Client: The target is V-type ATP synthase subunit F from Bacillota.

Target sequence: MKMFLISDNNDTKTGLRLAGIEGVVAHKREEVMSALTNALNDRDIGIILLTEKLMDLVYEEVMNIKLRRDYPLIVEIPDRHGTMRDTDKITKYIREAIGLKI

Starting binder: SIDYQLLVLLITLKDAEEKGGPDSPMYRMAAAVIERTKHILREARRAARENGDGSVDAEDLALDLD

Here is the predicted structure of the unmutated complex.
Amino acid sequence: MKMFLISDNNDTKTGLRLAGIEGVVAHKREEVMSALTNALNDRDIGIILLTEKLMDLVYEEVMNIKLRRDYPLIVEIPDRHGTMRDTDKITKYIREAIGLKI
Amino acid sequence: SIDYQLLVLLITLKDAEEKGGPDSPMYRMAAAVIERTKHILREARRAARENGDGSVDAEDLALDLD
Repeated sequence: MKMFLISDNNDTKTGLRLAGIEGVVAHKREEVMSALTNALNDRDIGIILLTEKLMDLVYEEVMNIKLRRDYPLIVEIPDRHGTMRDTDKITKYIREAIGLKI
Repeated sequence: SIDYQLLVLLITLKDAEEKGGPDSPMYRMAAAVIERTKHILREARRAARENGDGSVDAEDLALDLD
């Protein structure tokens, strides 16, 4: 079982590659749908990560998938330049999660 | 940087817990990736100190990895 990233930018792909997470970059809705379909057909992928912009492009399809399937998990993540601008809140969240022994 | 990687993994862990609970395969995998990421970062910190490369970001290594 592994994670797979579908990202709208190279910085996010590179950033998560350091954590051992493989991924692809997609920009248009058709590219995102193709990557998503390929990942759904891969039996080894248990978690699919989508950046916020790509989730917006395929929101209805993702919701339909979640209604029909318990597997894989589809997670919306911030890219490295979007939601990370509110760094004080993010830093506090991380510190709280570490206190929960992660 | 390290904050982004761990942030993404913690979001994933939270979503996996909501979907299947802490005993679910997806939660266990996310937890394992977090531990592997912490180990990799400890090793990178150690290697940077031995090489005398002061360019390693202290902020990236500020998280308690013990």

Consultant: All structures and outcomes here are computational predictions about the binding interface, not measurements.

Client: Is a binder with tyrosine in place of Val8 and methionine in place of Arg36 an improvement or a regression?

Consultant: A large predicted regression. In the starting binder, Val8 on helix 1 rests against the target's Leu16 and Ile77, and Arg36 on helix 2 hydrogen-bonds to the backbone of target Ala19. The variant cannot be placed reliably. Crowding by tyrosine or loss of that bond could be responsible.

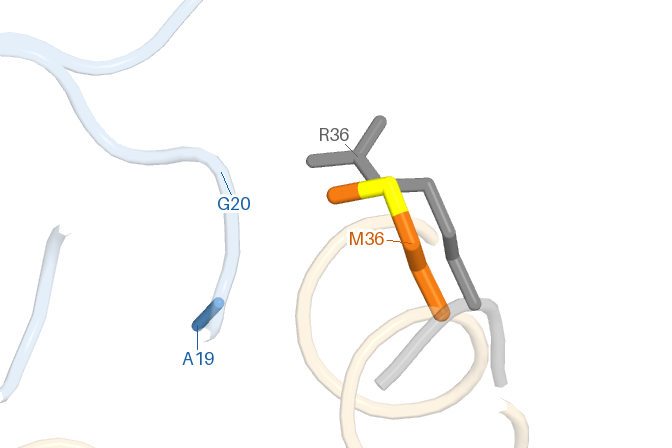
Methionine in place of Arg36, overlaid on the parent's pose near target Ala19 and Gly20, with the old side chain gray, the new orange and target residues blue. Throughout, dashed lines are the polar contacts of just the one model drawn; the text goes by what most predictions agree on, which may be fewer bonds.

Client: How would you label tyrosine in place of Gly20: gain, loss or neutral?

Consultant: A predicted gain, and this becomes the parent sequence. The helix 1 glycine has no lasting contact, whereas tyrosine lies against the target's Asp70 and Leu73 and hydrogen-bonds to the Asp70 backbone. A ring with a polar tip probably suits this mix of hydrophobic surface and exposed backbone.

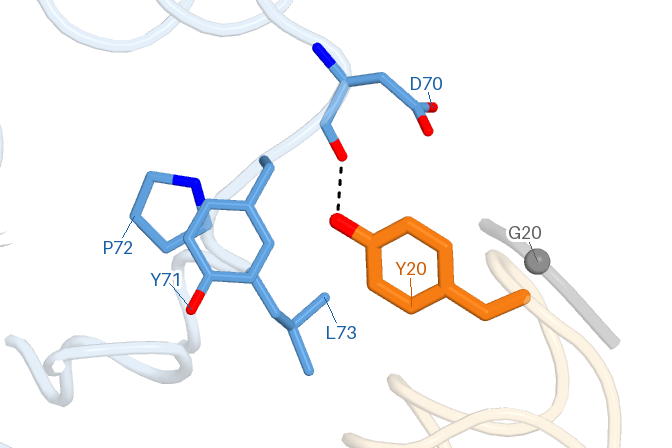
Tyrosine in place of Gly20, beside target Asp70, Tyr71, Pro72 and Leu73.

Client: Before I order phenylalanine in place of Tyr4 with leucine in place of Ala16, does the pair hurt binding?

Consultant: Yes, predicted binding suffers badly, and no dependable pose emerges. On helix 1, Tyr4 touches the target's Thr12, Leu16 and Pro78 through Arg80, and hydrogen-bonds to the Pro78 backbone. Phenylalanine lacks the hydroxyl for that bond. Binder Ala16 only grazes target Leu73, but leucine might crowd it, so either substitution could matter.

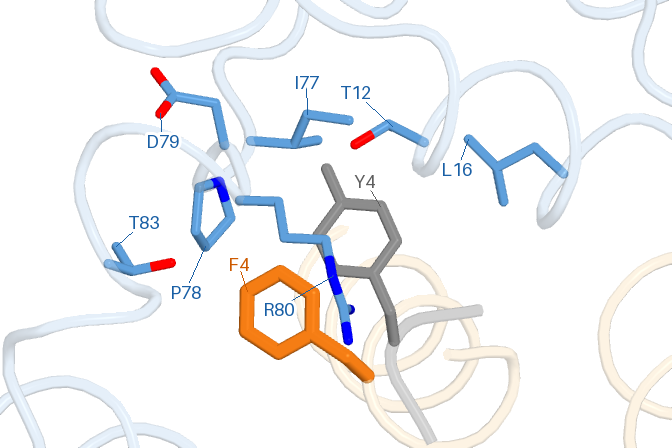
Phenylalanine in place of Tyr4, among target residues including Thr12, Leu16, Pro78 and Arg80.

Client: Give me a call on tyrosines in place of Leu7 and Asp15: keep, cut or indifferent?

Consultant: Indifferent; modelled binding is flat, so the parent sequence stays. On helix 1, Tyr7 retains leucine's contacts with the target's Tyr93 and Ile94 and adds Pro78 and Ile90. Binder Tyr15 meets target Leu73 and Val75, as aspartate does. There seems to be room for both rings, without a net benefit.

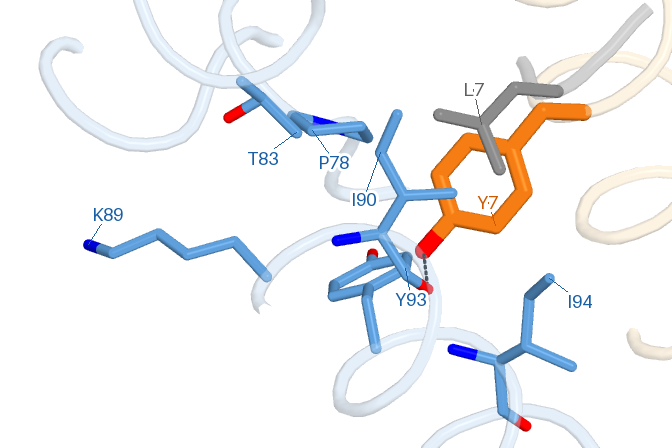
Tyrosine in place of Leu7, near target Pro78, Ile90, Tyr93 and Ile94.

Client: Is aspartate in place of Leu9 an improvement or a regression over the parent sequence?

Consultant: A severe regression in the prediction. Leu9 on helix 1 leans on target Met3, and with aspartate the binder has no convincing placement. The likely reason is the cost of stripping water from a charged group and setting it against a nonpolar side chain.

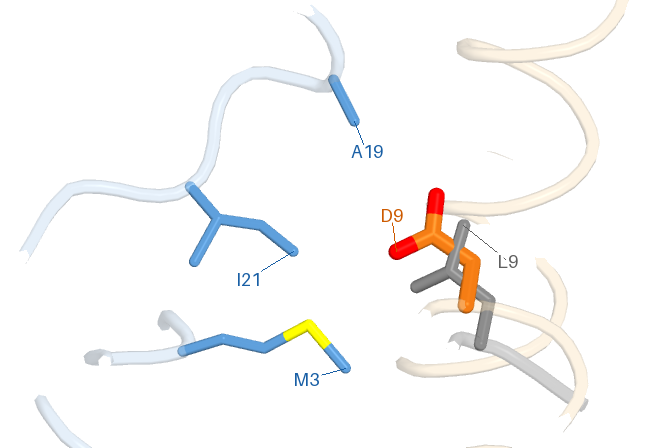
Aspartate in place of Leu9, overlaid on the parent's pose near target Met3, Ala19 and Ile21.

Client: Gain, loss or neutral for phenylalanine in place of Leu9 with leucine in place of Lys14?

Consultant: Neutral as computed, so neither helix 1 substitution is carried forward. Phe9 still meets the target's Met3 and also reaches Leu16, Ala19 and Ile21. Binder position 14 trades a salt bridge with target Glu96 for contact with Ala97, and binder Gln5 loses its packing against target Gly15. These effects may cancel.

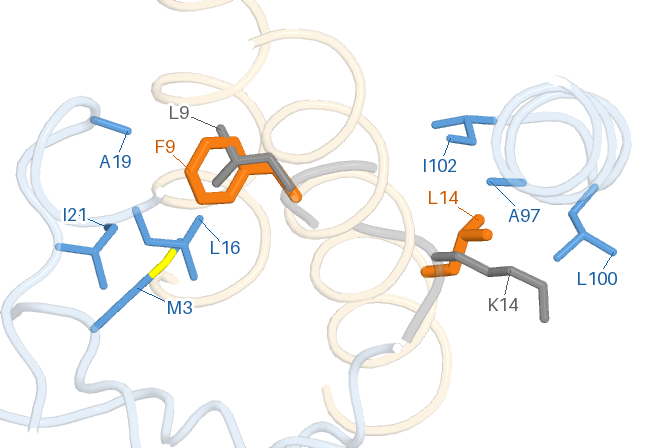
Phenylalanine in place of Leu9 and leucine in place of Lys14, with target Met3, Leu16, Ala19, Ile21 and Ala97.

Client: Before tyrosine in place of Leu13 goes on the order sheet, does it hurt?

Consultant: Yes, binding is expected to suffer. Leu13 on helix 1 has no regular target partner, and tyrosine merely brushes target Leu100. Elsewhere, the binder's Tyr4 and Leu10 lose target Asp79 and Ala97 respectively, although its Gln5 and Tyr20 gain contacts. The ring may disturb how the helix sits.

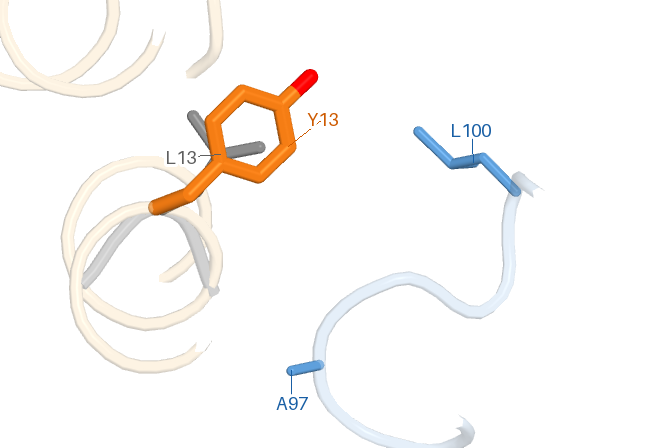
Tyrosine in place of Leu13, near target Ala97 and Leu100.

Client: Keep, cut or indifferent on phenylalanine in place of Val8?

Consultant: Cut; predicted binding worsens sharply. Phe8 keeps the target's Ile77 but swaps Leu16 for Pro78. The binder shifts, and its Tyr4 loses packing against target Thr12, Leu16 and Pro78. The space seems too small for a ring, which also fits the earlier design containing Tyr8.

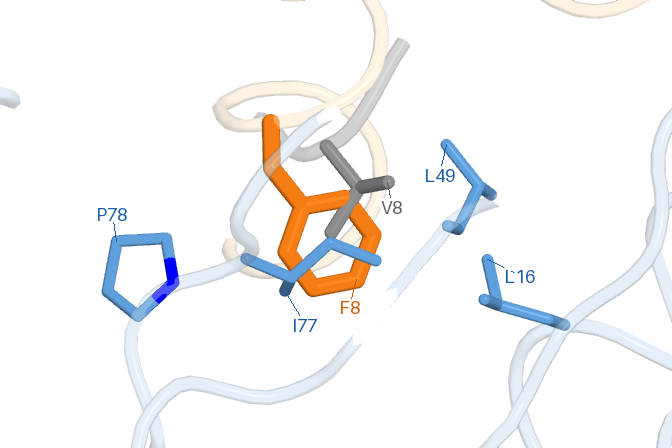
Phenylalanine in place of Val8, among target Leu16, Leu49, Ile77 and Pro78.

Client: Do phenylalanine in place of Glu17 and lysine in place of Tyr20 make an improvement or a regression?

Consultant: A large modelled regression, with no trustworthy pose. Both are on helix 1, where Glu17 has no stable target contact and Tyr20 holds the target's Asp70 and Leu73. Losing tyrosine plausibly costs something, but the starting binder docks with glycine there, so the new lysine or phenylalanine probably contributes too.

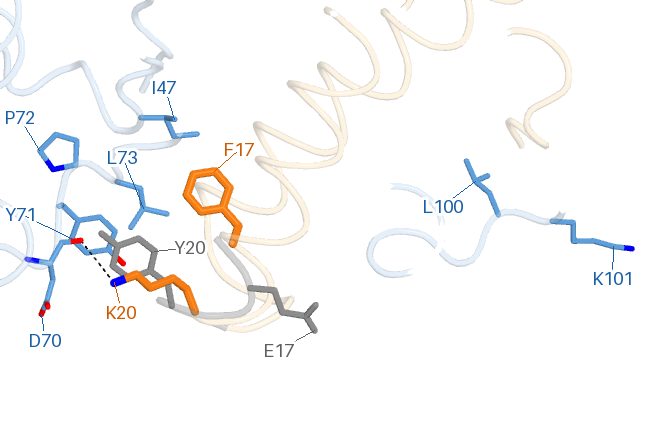
Lysine in place of Tyr20 and phenylalanine in place of Glu17, with target residues including Asp70, Leu73 and Leu100.

Client: What label goes on tyrosine in place of Leu13 plus phenylalanine in place of Met26?

Consultant: A heavy predicted loss. Met26 on helix 2 nestles among the target's Met1, Ile47 and Tyr71, and the variant finds no clear docking position. A rigid ring may fit poorly where flexible methionine sits, but binder Tyr13 is unfavorable alone, so I cannot blame phenylalanine by itself.

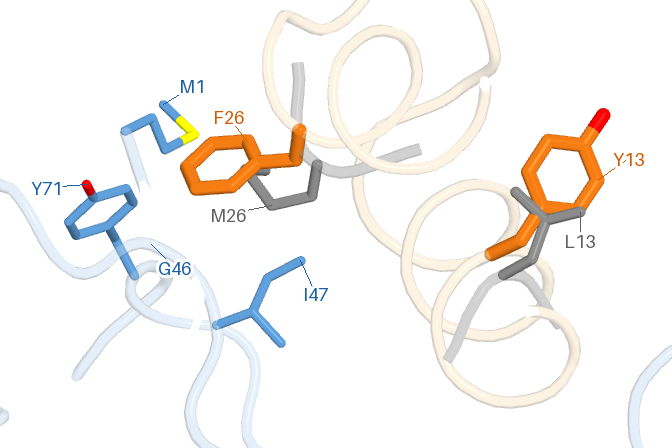
Phenylalanine in place of Met26 and tyrosine in place of Leu13, with target Met1, Gly46, Ile47 and Tyr71.

Client: If I order phenylalanine in place of Val33 with histidine in place of Leu65, will binding suffer?

Consultant: No, the pair is predicted to help, and both join the parent sequence. Val33 on helix 2 only skims target Ala19, while phenylalanine covers the target's Met3, Gly20 and Ile21. Neither residue at binder loop position 65 holds a target contact. That suggests the ring helps by filling a hydrophobic patch, though no design isolates it.

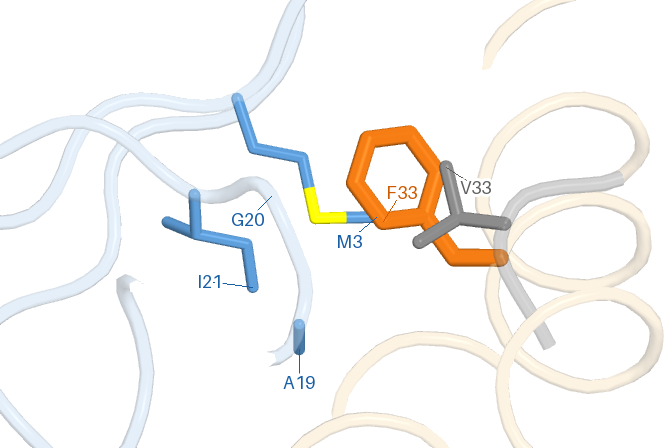
Phenylalanine in place of Val33, beside target Met3, Ala19, Gly20 and Ile21.

Client: Your call on tryptophan in place of Ser1 with isoleucine in place of Leu10?

Consultant: Cut; computed binding is far worse. At the binder's tip, Ser1 hardly reaches target Arg80, while tryptophan lies against the target's Asp11, Gly15 and Arg80. On helix 1, position 10 exchanges target Ile94 for Ala97 and Ile98. These contacts do not explain so large a drop.

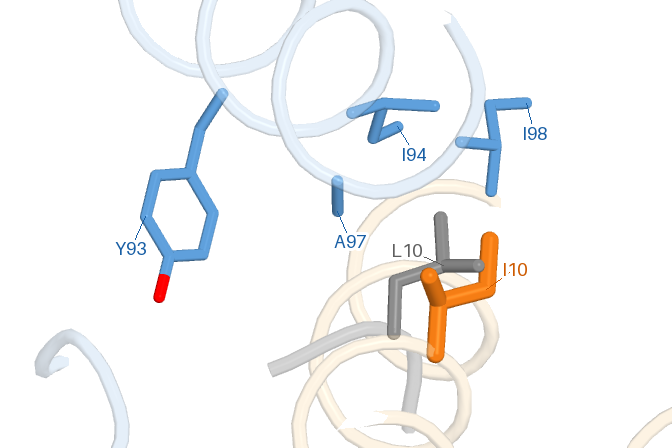
Isoleucine in place of Leu10, near target Tyr93, Ile94, Ala97 and Ile98.

Client: Improvement or regression with glutamine in place of Pro25 and proline in place of Gly54?

Consultant: A predicted regression. Position 25 on helix 2 touches target Met1 either way, and binder loop position 54 engages the target in neither form, so the contacts offer no reason. Proline might restrict a loop that needs glycine's flexibility.

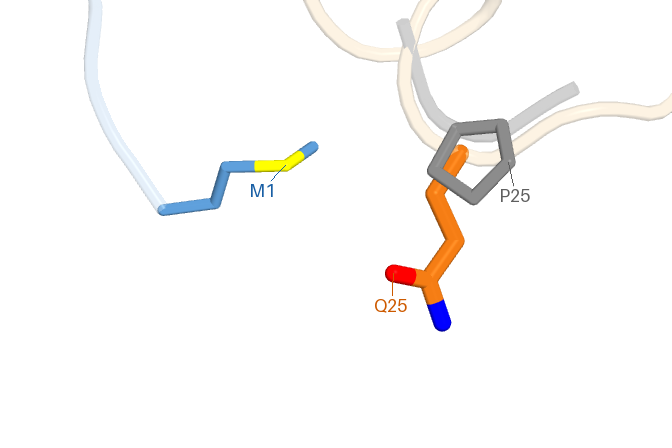
Glutamine in place of Pro25, beside target Met1.

Client: Label alanine in place of Asp3 with arginine in place of Ile40: gain, loss or neutral?

Consultant: A computed gain, and both enter the parent sequence. Neither old residue has a persistent target contact. Ala3 on helix 1 lightly touches the target's Ile90 and Ile94, and Arg40 on helix 2 hydrogen-bonds to the backbone of target Leu18. Binder Glu59 also gains a salt bridge with target Arg80 and contact with Thr87, while binder Leu7 picks up target Tyr93. Arginine's reach, the removal of a charge near hydrophobic residues, or both could account for it.

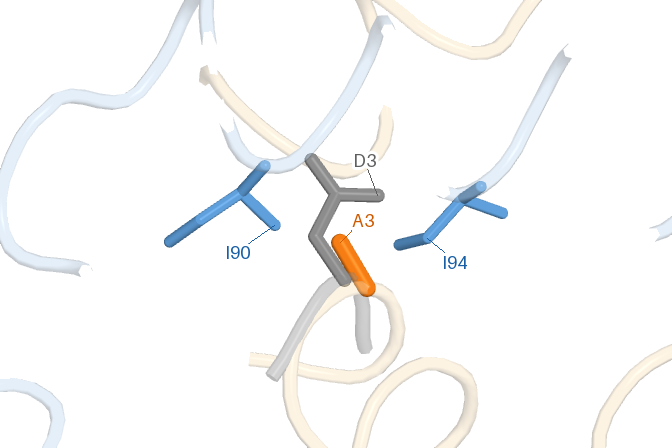
Alanine in place of Asp3, near target Ile90 and Ile94.

Client: Before I order tyrosine in place of His65, does it hurt binding?

Consultant: No, it is essentially neutral in the prediction, and histidine stays. In this binder loop, His65 grazes target Ile102, whereas tyrosine rests on target Ile98. Binder Tyr4 also gains target Met84. Packing from so near the chain's end may be too loose to matter.

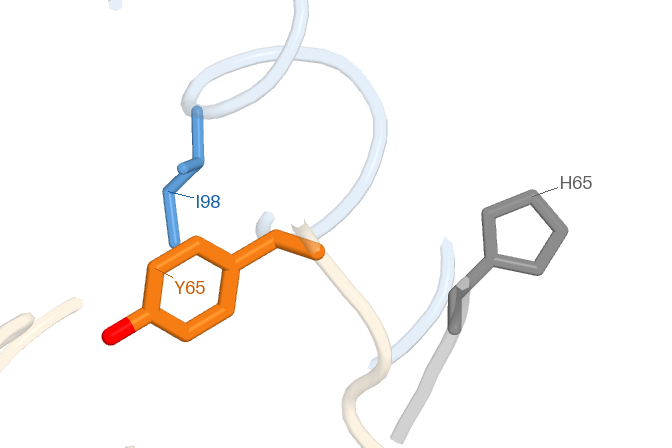
Tyrosine in place of His65 near target Ile98, with the parent overlaid on the new pose.

Client: Keep, cut or indifferent on isoleucines in place of Ala3 and His65?

Consultant: Indifferent; expected binding is flat, and the parent sequence stands. Binder Ile3 still makes only glancing contacts. Ile65 meets target Leu100 and forms a backbone-to-backbone hydrogen bond with target Lys101, but binder Glu59 loses its salt bridge to target Arg80. The gains and losses seem to balance.

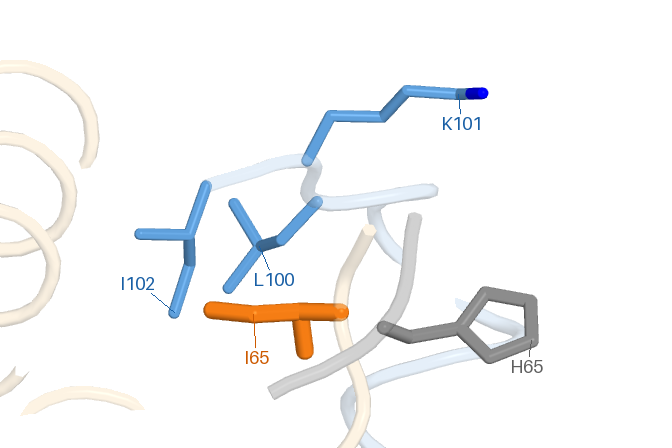
Isoleucine in place of His65, beside target Leu100, Lys101 and Ile102.

Client: Which design is best overall?

Consultant: The one with alanine in place of Asp3, tyrosine in place of Gly20, phenylalanine in place of Val33, arginine in place of Ile40 and histidine in place of Leu65. It is predicted to bind far better than the start, with a confidently modelled interface.

Its sequence: SIAYQLLVLLITLKDAEEKYGPDSPMYRMAAAFIERTKHRLREARRAARENGDGSVDAEDLALDHD

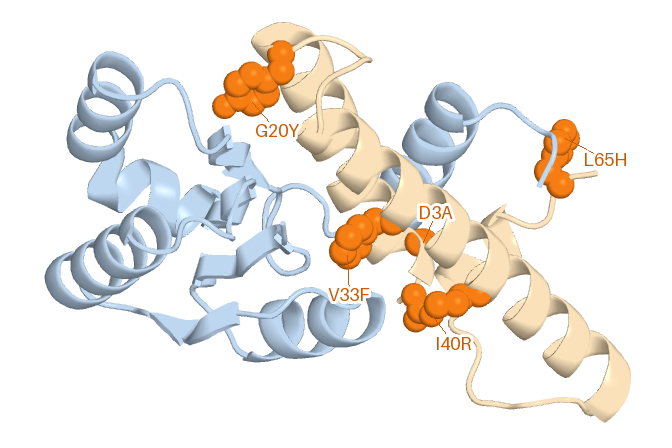
The whole final complex, with the target pale blue, the binder pale orange and side chains that differ from the start as orange spheres.

Client: So what does this target want from a binder?

Consultant: The predictions favor a largely hydrophobic helix 1, with Tyr4 bonding to the backbone of target Pro78, a compact Val8 against target Leu16 and Ile77, and a nonpolar residue at binder position 9 against target Met3. The binder's Leu7 and Leu10 cover the target helix around Ile94. On helix 2, Met26, Met29 and an aromatic residue at 33 span the target's Met1, Met3, Ile21 and Ile47.

Around that core, they favor side chains that reach polar groups: binder Tyr20 to the backbone of target Asp70 and Leu73, binder Arg40 to that of target Leu18, and binder Glu59 to target Arg80.

They disfavor a ring at binder position 8, aspartate at 9 and tyrosine at 13. Replacing the binder's Tyr4, Leu10, Tyr20 or Met26 looks risky too, though that evidence comes from paired substitutions.